# Nanobody variants against a YlbF family regulator

Target, the YlbF family regulator from Anaerolineae bacterium: MYIFMGDHIEESIATKENTKDVFRAGRALGEVLVDTPIYQEFLSALKAINSDPEIQRIAAQMRSHQSALQMGIDGQKHQDELNRLQAELEALPIVQDYRQAEMKALDLFRSLDDFISQAIGFPFAHNAHRSGCSCGG

Starting nanobody, numbered sequentially along the chain: EVQLQASGGGLVQPGGSLRLSCAASGIFVRFATMSWYRQAPGKQREVVATINIDGDTNYQDSVEGRFTISRDMAKNTVYLQMNSLKPEDTAVYFCNAERIVPPYQNYWGQGTQVTVSS

Backbone model:
């Protein structure tokens, strides 16, 4: 008996509406994520690192030693300085603040992936990842 | 693997214009400090323009007002619009991406030649 069944007809019509609803929800999710304190703290920490004069001074020294190393001049001396500068950079409180903010943001993203994956019964982010060569962004 | 592909160089007359492009892969231009450098024959490589992650720009004095650095997040590409070109702008131009977050990362593209000649 093929009498009109509301669920059957609604499934057929809703296929296009559900696709639009999915894209709308995805956009809304992005807008909510951007506005979270966790995401904003991450962006703020990244901006702070990139504008910090001490970070810029250390980066300039590292650029100089990398250039000398590539030219084969005093290789061990320059490598030793790069290692020291790397450790100095990592010890800066502003870098440690960035790492903590980054960790919280990544945890939020992983939790979101877990929620979506659980809801659909299928690993979401892993299966949405574009496979292939790393040359395409 | 990070790759920076610079293009758009060429031969132009003084007063002419060129637009250089730097297409990035393996790194997002939004989260890196992007710069254009140039190197004239017999000279050291020098920074010409920089755009940080905030979108704030800095220019070498000799090009300020004539050159504009910009980026397109959707295409993951950085541009250098070069107007009012002069013979002293003749150089190989290089795109650079820098991530200061440890470990420190610095990537260079292949150069693109710009020649300004009458």
């Amino acid at each position: 008996m093929y009498i009109f069944m509301g669920d059957h007809i609604e499934e057929s019509i809703a296929t296009k509406e559900n696709t639009k609803d999915v894209f709308r929800a995805g956009r809304a999710l992005g807008e909510v994520l951007v506005d979270t304190p966790i995401y904003q703290e991450f962006l703020s920490a990244l901006k702070a690192i990139n504008s910090d004069p001490e970070i810029q001074r250390i980066a300039a020294q590292m650029r100089s030693h990398q250039s000398a190393l590539q030219m084969g001049i005093d290789g061990q001396k320059h490598q030793d300085e790069l290692n020291r500068l790397q450790a100095e950079l990592e010890a800066l409180p502003i870098v440690q603040d960035y790492r903590q903010a980054e960790m919280k943001a990544l945890d939020l993203f992983r939790s979101l992936d877990d929620f979506i994956s659980q809801a659909i019964g299928f690993p979401f982010a892993h299966n949405a990842h574009r496979s292939g060569c790393s040359c395409g962004g | 693997e990070v790759q920076l592909q610079a293009s758009g160089g060429g031969l132009v007359q003084p007063g002419g214009s060129l637009r250089l492009s730097c297409a990035a892969s393996g790194i997002f231009v939004r989260f890196a400090t992007m710069s254009w450098y140039r190197q004239a024959p017999g000279k050291q490589r020098e920074v010409v323009a920089t755009i940080n992650i905030d979108g704030d720009t800095n220019y070498q004095d000799s090009v300020e007002g004539r050159f504009t650095i910009s980026r397109d997040m959707a295409k993951n590409t950085v541009y250098l619009q070069m107007n009012s070109l002069k013979p002293e702008d003749t150089a190989v131009y290089f795109c650079n991406a820098e991530r200061i977050v440890p470990p420190y990362q610095n990537y260079w593209g292949q150069g693109t030649q710009v020649t300004v000649s009458s």

Every structure and binding outcome here is predicted from a modeled interface, not measured.

## Variant 1

The binder changes P to Y at position 103 and N to L at position 106, both in CDR3. The proline only grazes target Q86 and R99, and the asparagine target R63 and Q66.

A predicted gain makes this the running best. Binder L106 rests against target R63 and Q66, while Y103 stays peripheral and P102 loses its packing. Leucine may suit the aliphatic stretches of those long polar side chains, though neither mutation is isolated.

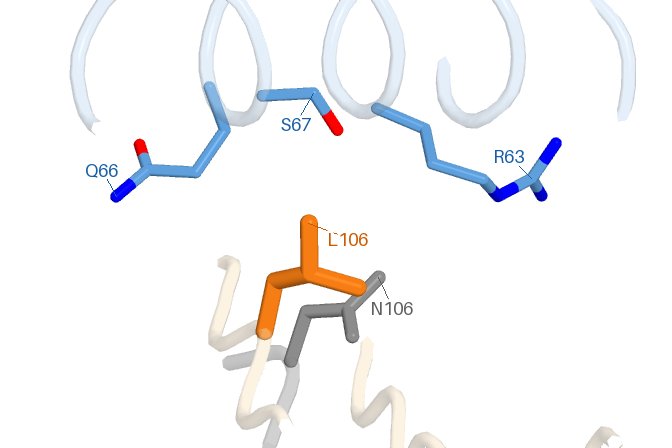
N to L at position 106, with the old side chain gray, the new one orange, and target R63, Q66 and S67 blue. In every panel, a dashed line is a polar contact in that particular model; the text follows the consensus of the predictions, so the two can differ.

## Variant 2

The mutations are I to V at position 53 in CDR2 and, in CDR3, E to K at 98, I to V at 100 and V to I at 101. Binder E98 forms a salt bridge with target R63; the others cover a largely hydrophobic target surface including L46, I49, I55 and Y98.

The predicted loss is large, and no reliable pose emerges. Lysine facing arginine plausibly turns attraction into repulsion.

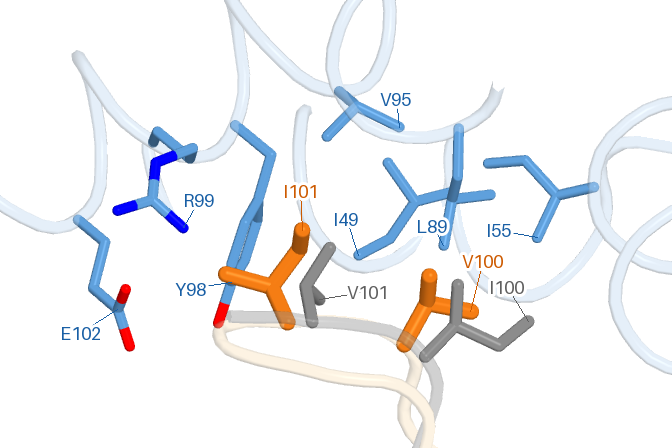
I to V at position 100 and V to I at 101, with target I49, I55 and Y98.

## Variant 3

Y to F at position 104 accompanies L to T at 106. The tyrosine lies against target M62 and R63, the leucine against target R63 and Q66.

The result is a predicted loss. Binder F104 packs broadly, but T106 no longer covers target R63. Either the shorter threonine or the missing tyrosine hydroxyl could be responsible.

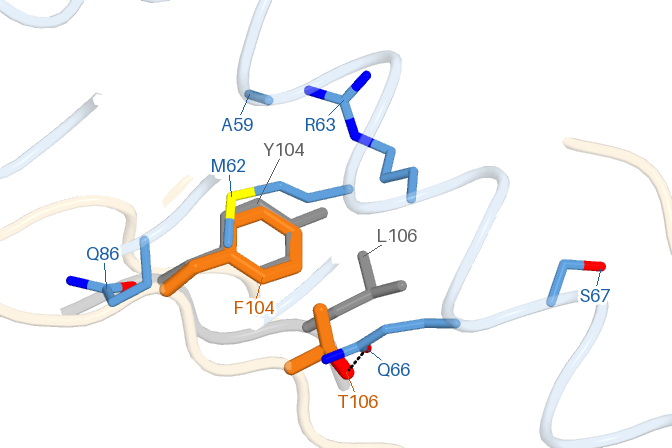
Y to F at position 104 and L to T at 106, with target M62, R63 and Q66.

## Variant 4

E to A at position 98 joins Y to F at 104. Both old residues contact target R63.

A large predicted loss follows, with no dependable placement. Since phenylalanine still docks in variant 3, removing the salt bridge is the likelier cause.

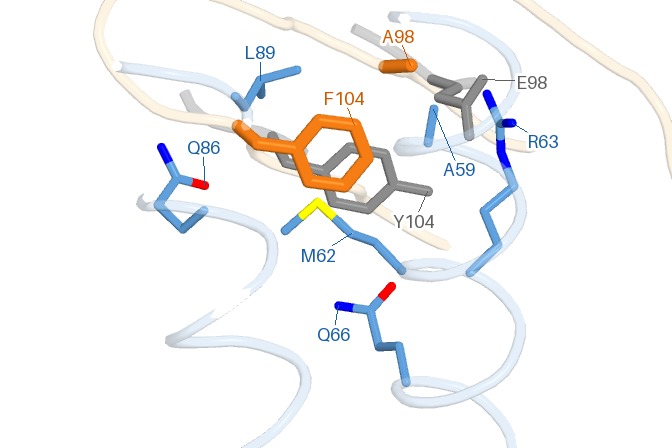
Y to F at position 104 and E to A at 98, with target M62 and R63.

## Variant 5

This variant makes D to Q at position 54 in CDR2 and Y to W at 103. The aspartate contacts target K47; the tyrosine skims target Q86, E90 and R99.

Predicted binding is essentially unchanged, so variant 1 stays. Binder Q54 hydrogen-bonds to the backbone of target K47, to no evident benefit, and W103 remains marginal.

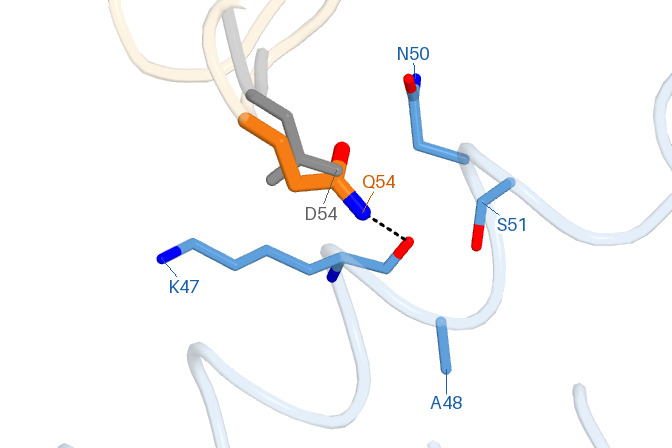
D to Q at position 54, with target K47 and N50.

## Variant 6

V to R at position 101 comes with Y to G at 104. The valine meets target I49 and Y98, the tyrosine target M62 and R63.

The pair brings a large predicted loss and no credible pose. Putting a charge on a hydrophobic patch and deleting an aromatic ring could each be costly.

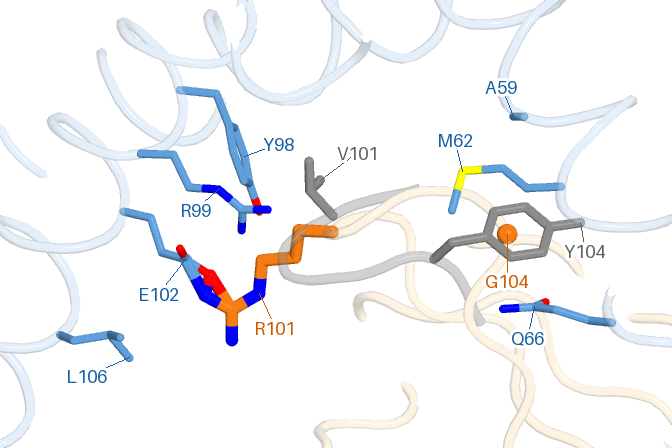
Y to G at position 104 and V to R at 101, with target M62 and Y98.

## Variant 7

CDR3 takes E to Y at position 98, I to V at 100, V to L at 101 and Y to R at 104. Together, the old residues engage target I49, I55, M62, R63 and Y98, among others.

Predicted binding suffers a large loss, and the pose is unresolved. Removing an acid while adding a positive charge near target R63 probably contributes.

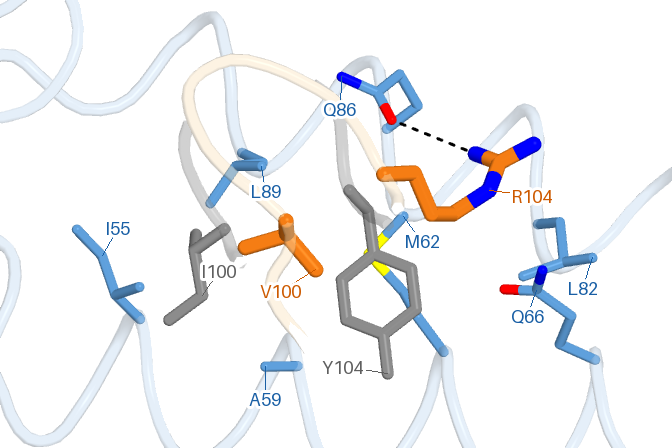
Y to R at position 104 and I to V at 100, with target I55, M62 and L89.

## Variant 8

The mutations are D to S at position 54, which touches target K47, and Q to R at 105, which has no lasting contact.

This is a predicted gain, and both carry forward. Binder S54 only brushes target K47, and R105 finds no steady partner. Elsewhere, binder T33 and the P102 backbone gain hydrogen bonds to target N50 and Q86 respectively, and binder V101 reaches target V95. The mutated residues' own contacts do not explain the gain.

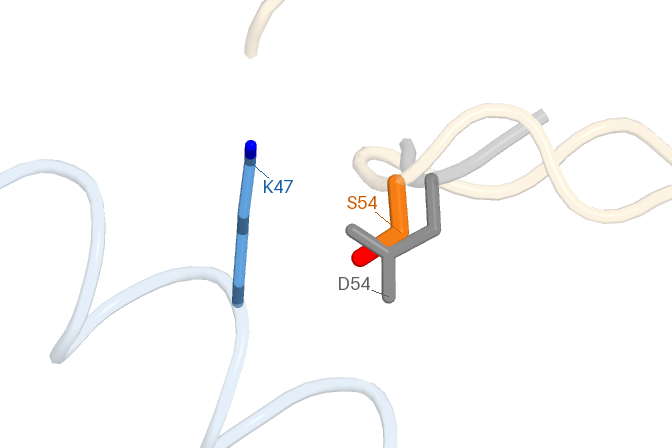
D to S at position 54, with target K47.

## Variant 9

CDR2 receives I to V at position 53 and S to A at 54. The isoleucine sits on target L46 and N50, the serine beside target K47.

The prediction holds about level, leaving variant 8 the running best. Valine keeps both contacts and alanine leans on target K47, suggesting that small side chains suffice here.

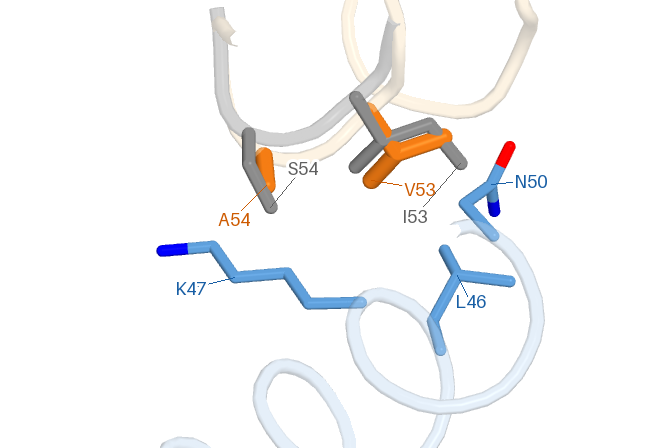
I to V at position 53 and S to A at 54, with target L46, K47 and N50.

## Variant 10

V to W at position 101 is paired with P to R at 102. The valine contacts target I49, V95 and Y98; the proline backbone hydrogen-bonds to target Q86 and R99.

A predicted loss results. Tryptophan reaches target L46 but leaves I49 and V95, while arginine loses the bond to target R99 and sits near its positive charge. Poor fit and repulsion may both contribute.

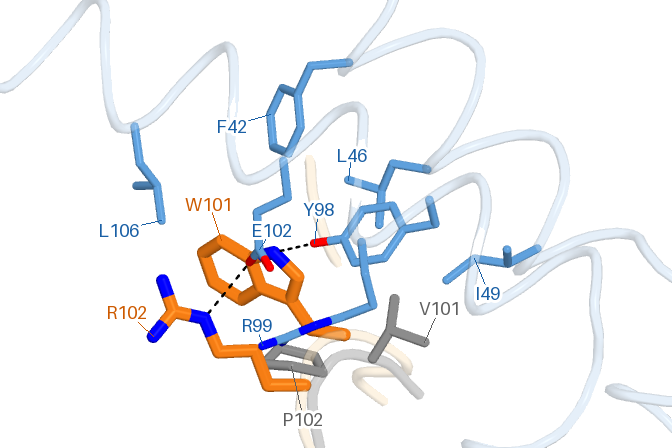
P to R at position 102 and V to W at 101, with target L46, Y98 and R99.

## Variant 11

The binder changes P to V at position 102, Y to V at 103, Y to Q at 104 and L to S at 106. This stretch covers target M62, R63 and Q66 and bonds to target Q86 and R99.

The predicted loss is large, with no trustworthy pose. The loop probably gives up both nonpolar surface and proline's rigidity.

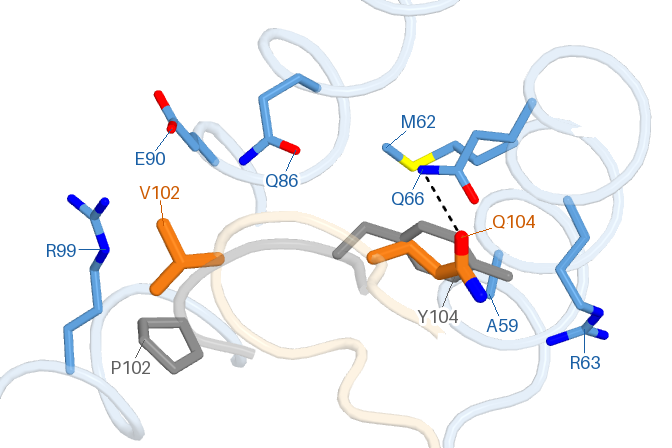
Y to Q at position 104 and P to V at 102, with target M62, Q86 and R99.

## Variant 12

F to W at position 31 in CDR1 accompanies Y to F at 104. The old residues touch target L46 and target M62, R63 and Q66, respectively.

The outcome is a predicted loss. Binder W31 adds target L43, but F104 trades target Q66 for A59, and binder I100 and V101 shed some packing. The tyrosine hydroxyl may matter, although its removal is never tested alone.

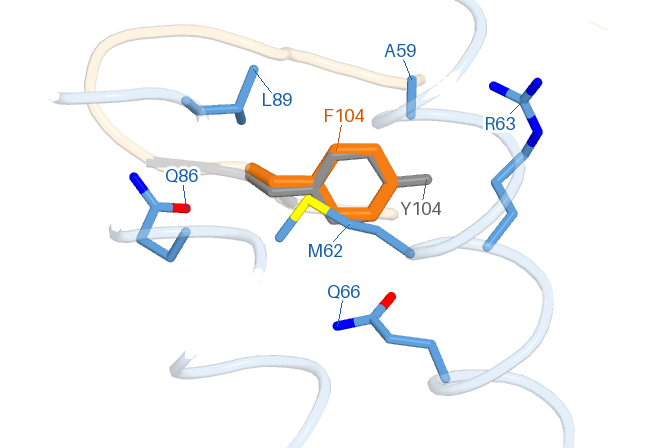
Y to F at position 104, with target A59, M62, R63 and Q66.

## Variant 13

CDR1 and CDR2 take V to I at position 29, F to L at 31, I to V at 53 and D to N at 56. Positions 29 and 56 lack steady contacts; 31 touches target L46, and 53 target L46 and N50.

With a predicted gain, this becomes the running best. Binder L31 adds target F42, while the other positions' contacts are unchanged. Flexible leucine may fit this hydrophobic patch better, but the gain belongs to the whole set.

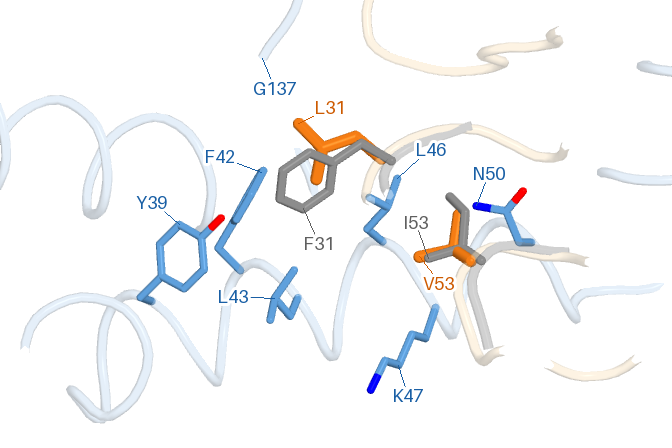
F to L at position 31 and I to V at 53, with target F42, L46 and N50.

## Variant 14

L to F at position 31 comes with E to W at 98. The leucine lies on target F42 and L46; the glutamate pairs with target R63.

There is a large predicted loss, and docking is uncertain. Earlier designs dock with binder F31, which points to the lost salt bridge or tryptophan's bulk.

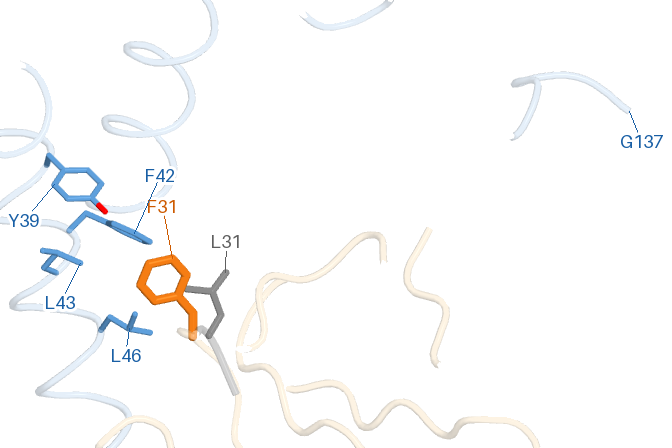
L to F at position 31, with target F42 and L46.

## Variant 15

The mutations are V to Y at position 101 and Y to W at 103. The valine nestles among target I49, V95 and Y98; the old tyrosine grazes target Q86, E90 and R99.

The predicted loss is large despite new contacts. Binder Y101 leaves target I49 for E90 and R99, and binder W103 settles on target Q86. Hydrogen bonds from binder T33 and Y104 disappear, suggesting that the larger rings displace the binder.

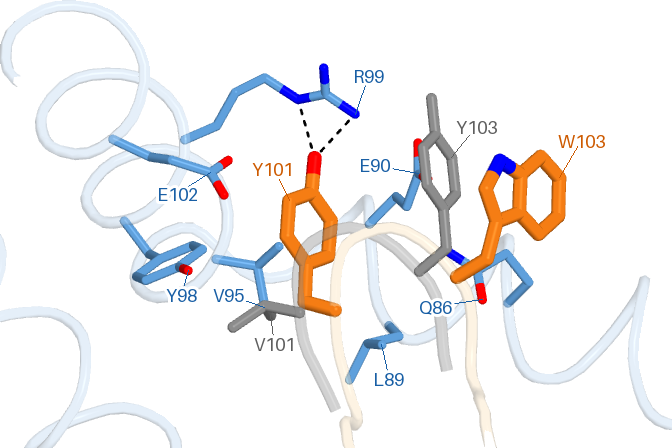
V to Y at position 101 and Y to W at 103, with target Q86, E90 and R99.

## Variant 16

This variant combines F to L at position 28, R to H at 30, V to T at 53 and Y to N at 104. Position 28 has no stable contact, 30 brushes target L43, 53 meets target L46 and N50, and 104 covers target M62, R63 and Q66.

A large predicted loss leaves no reliable pose. Polar replacements at packing positions 53 and 104 are the likeliest cause.

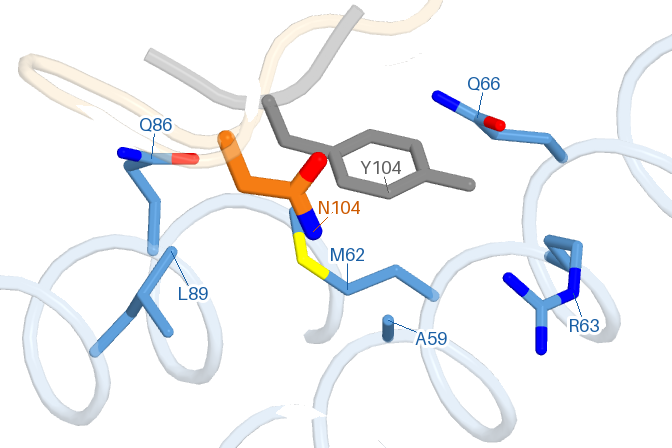
Y to N at position 104, with target M62, R63 and Q66.

## The overall best

Variant 13, which also carries the mutations of variants 1 and 8, shows a large predicted gain over the start: EVQLQASGGGLVQPGGSLRLSCAASGIFIRLATMSWYRQAPGKQREVVATINVSGNTNYQDSVEGRFTISRDMAKNTVYLQMNSLKPEDTAVYFCNAERIVPYYRLYWGQGTQVTVSS

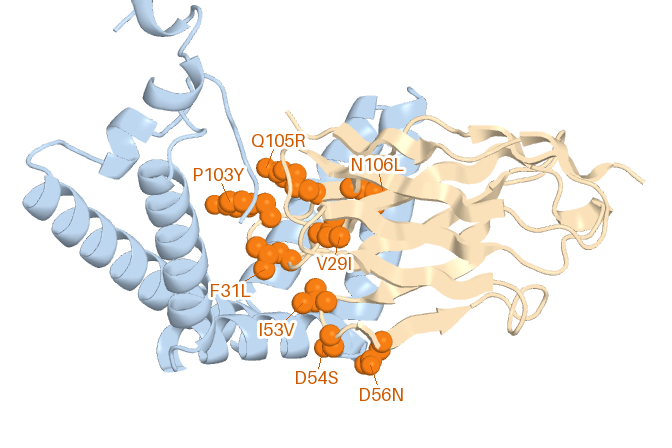
The final complex, with the target pale blue, the binder pale orange and side chains that differ from the start as orange spheres.

## What this target wants

The predictions favor a CDR3 that combines a charge pair with compact hydrophobic packing on the target's helices. Binder E98 pairs with target R63, while binder Y104 and L106 cover target R63 and Q66. Aliphatic binder I100 fits target I55, A59 and L89, and small V101 fits target I49, V95 and Y98. The binder's backbone at P102 and Y104 supplies hydrogen bonds.

Outside CDR3, they favor modest aliphatic side chains at binder positions 31 and 53 around target L46, with binder T33 bonding to target N50. Position 54 tolerates several side chains.

They disfavor replacing binder E98 or Y104, putting bulk or charge at 101, and bringing positive charge near target R63 or R99. Because every variant combines mutations, these preferences for individual positions remain inferences.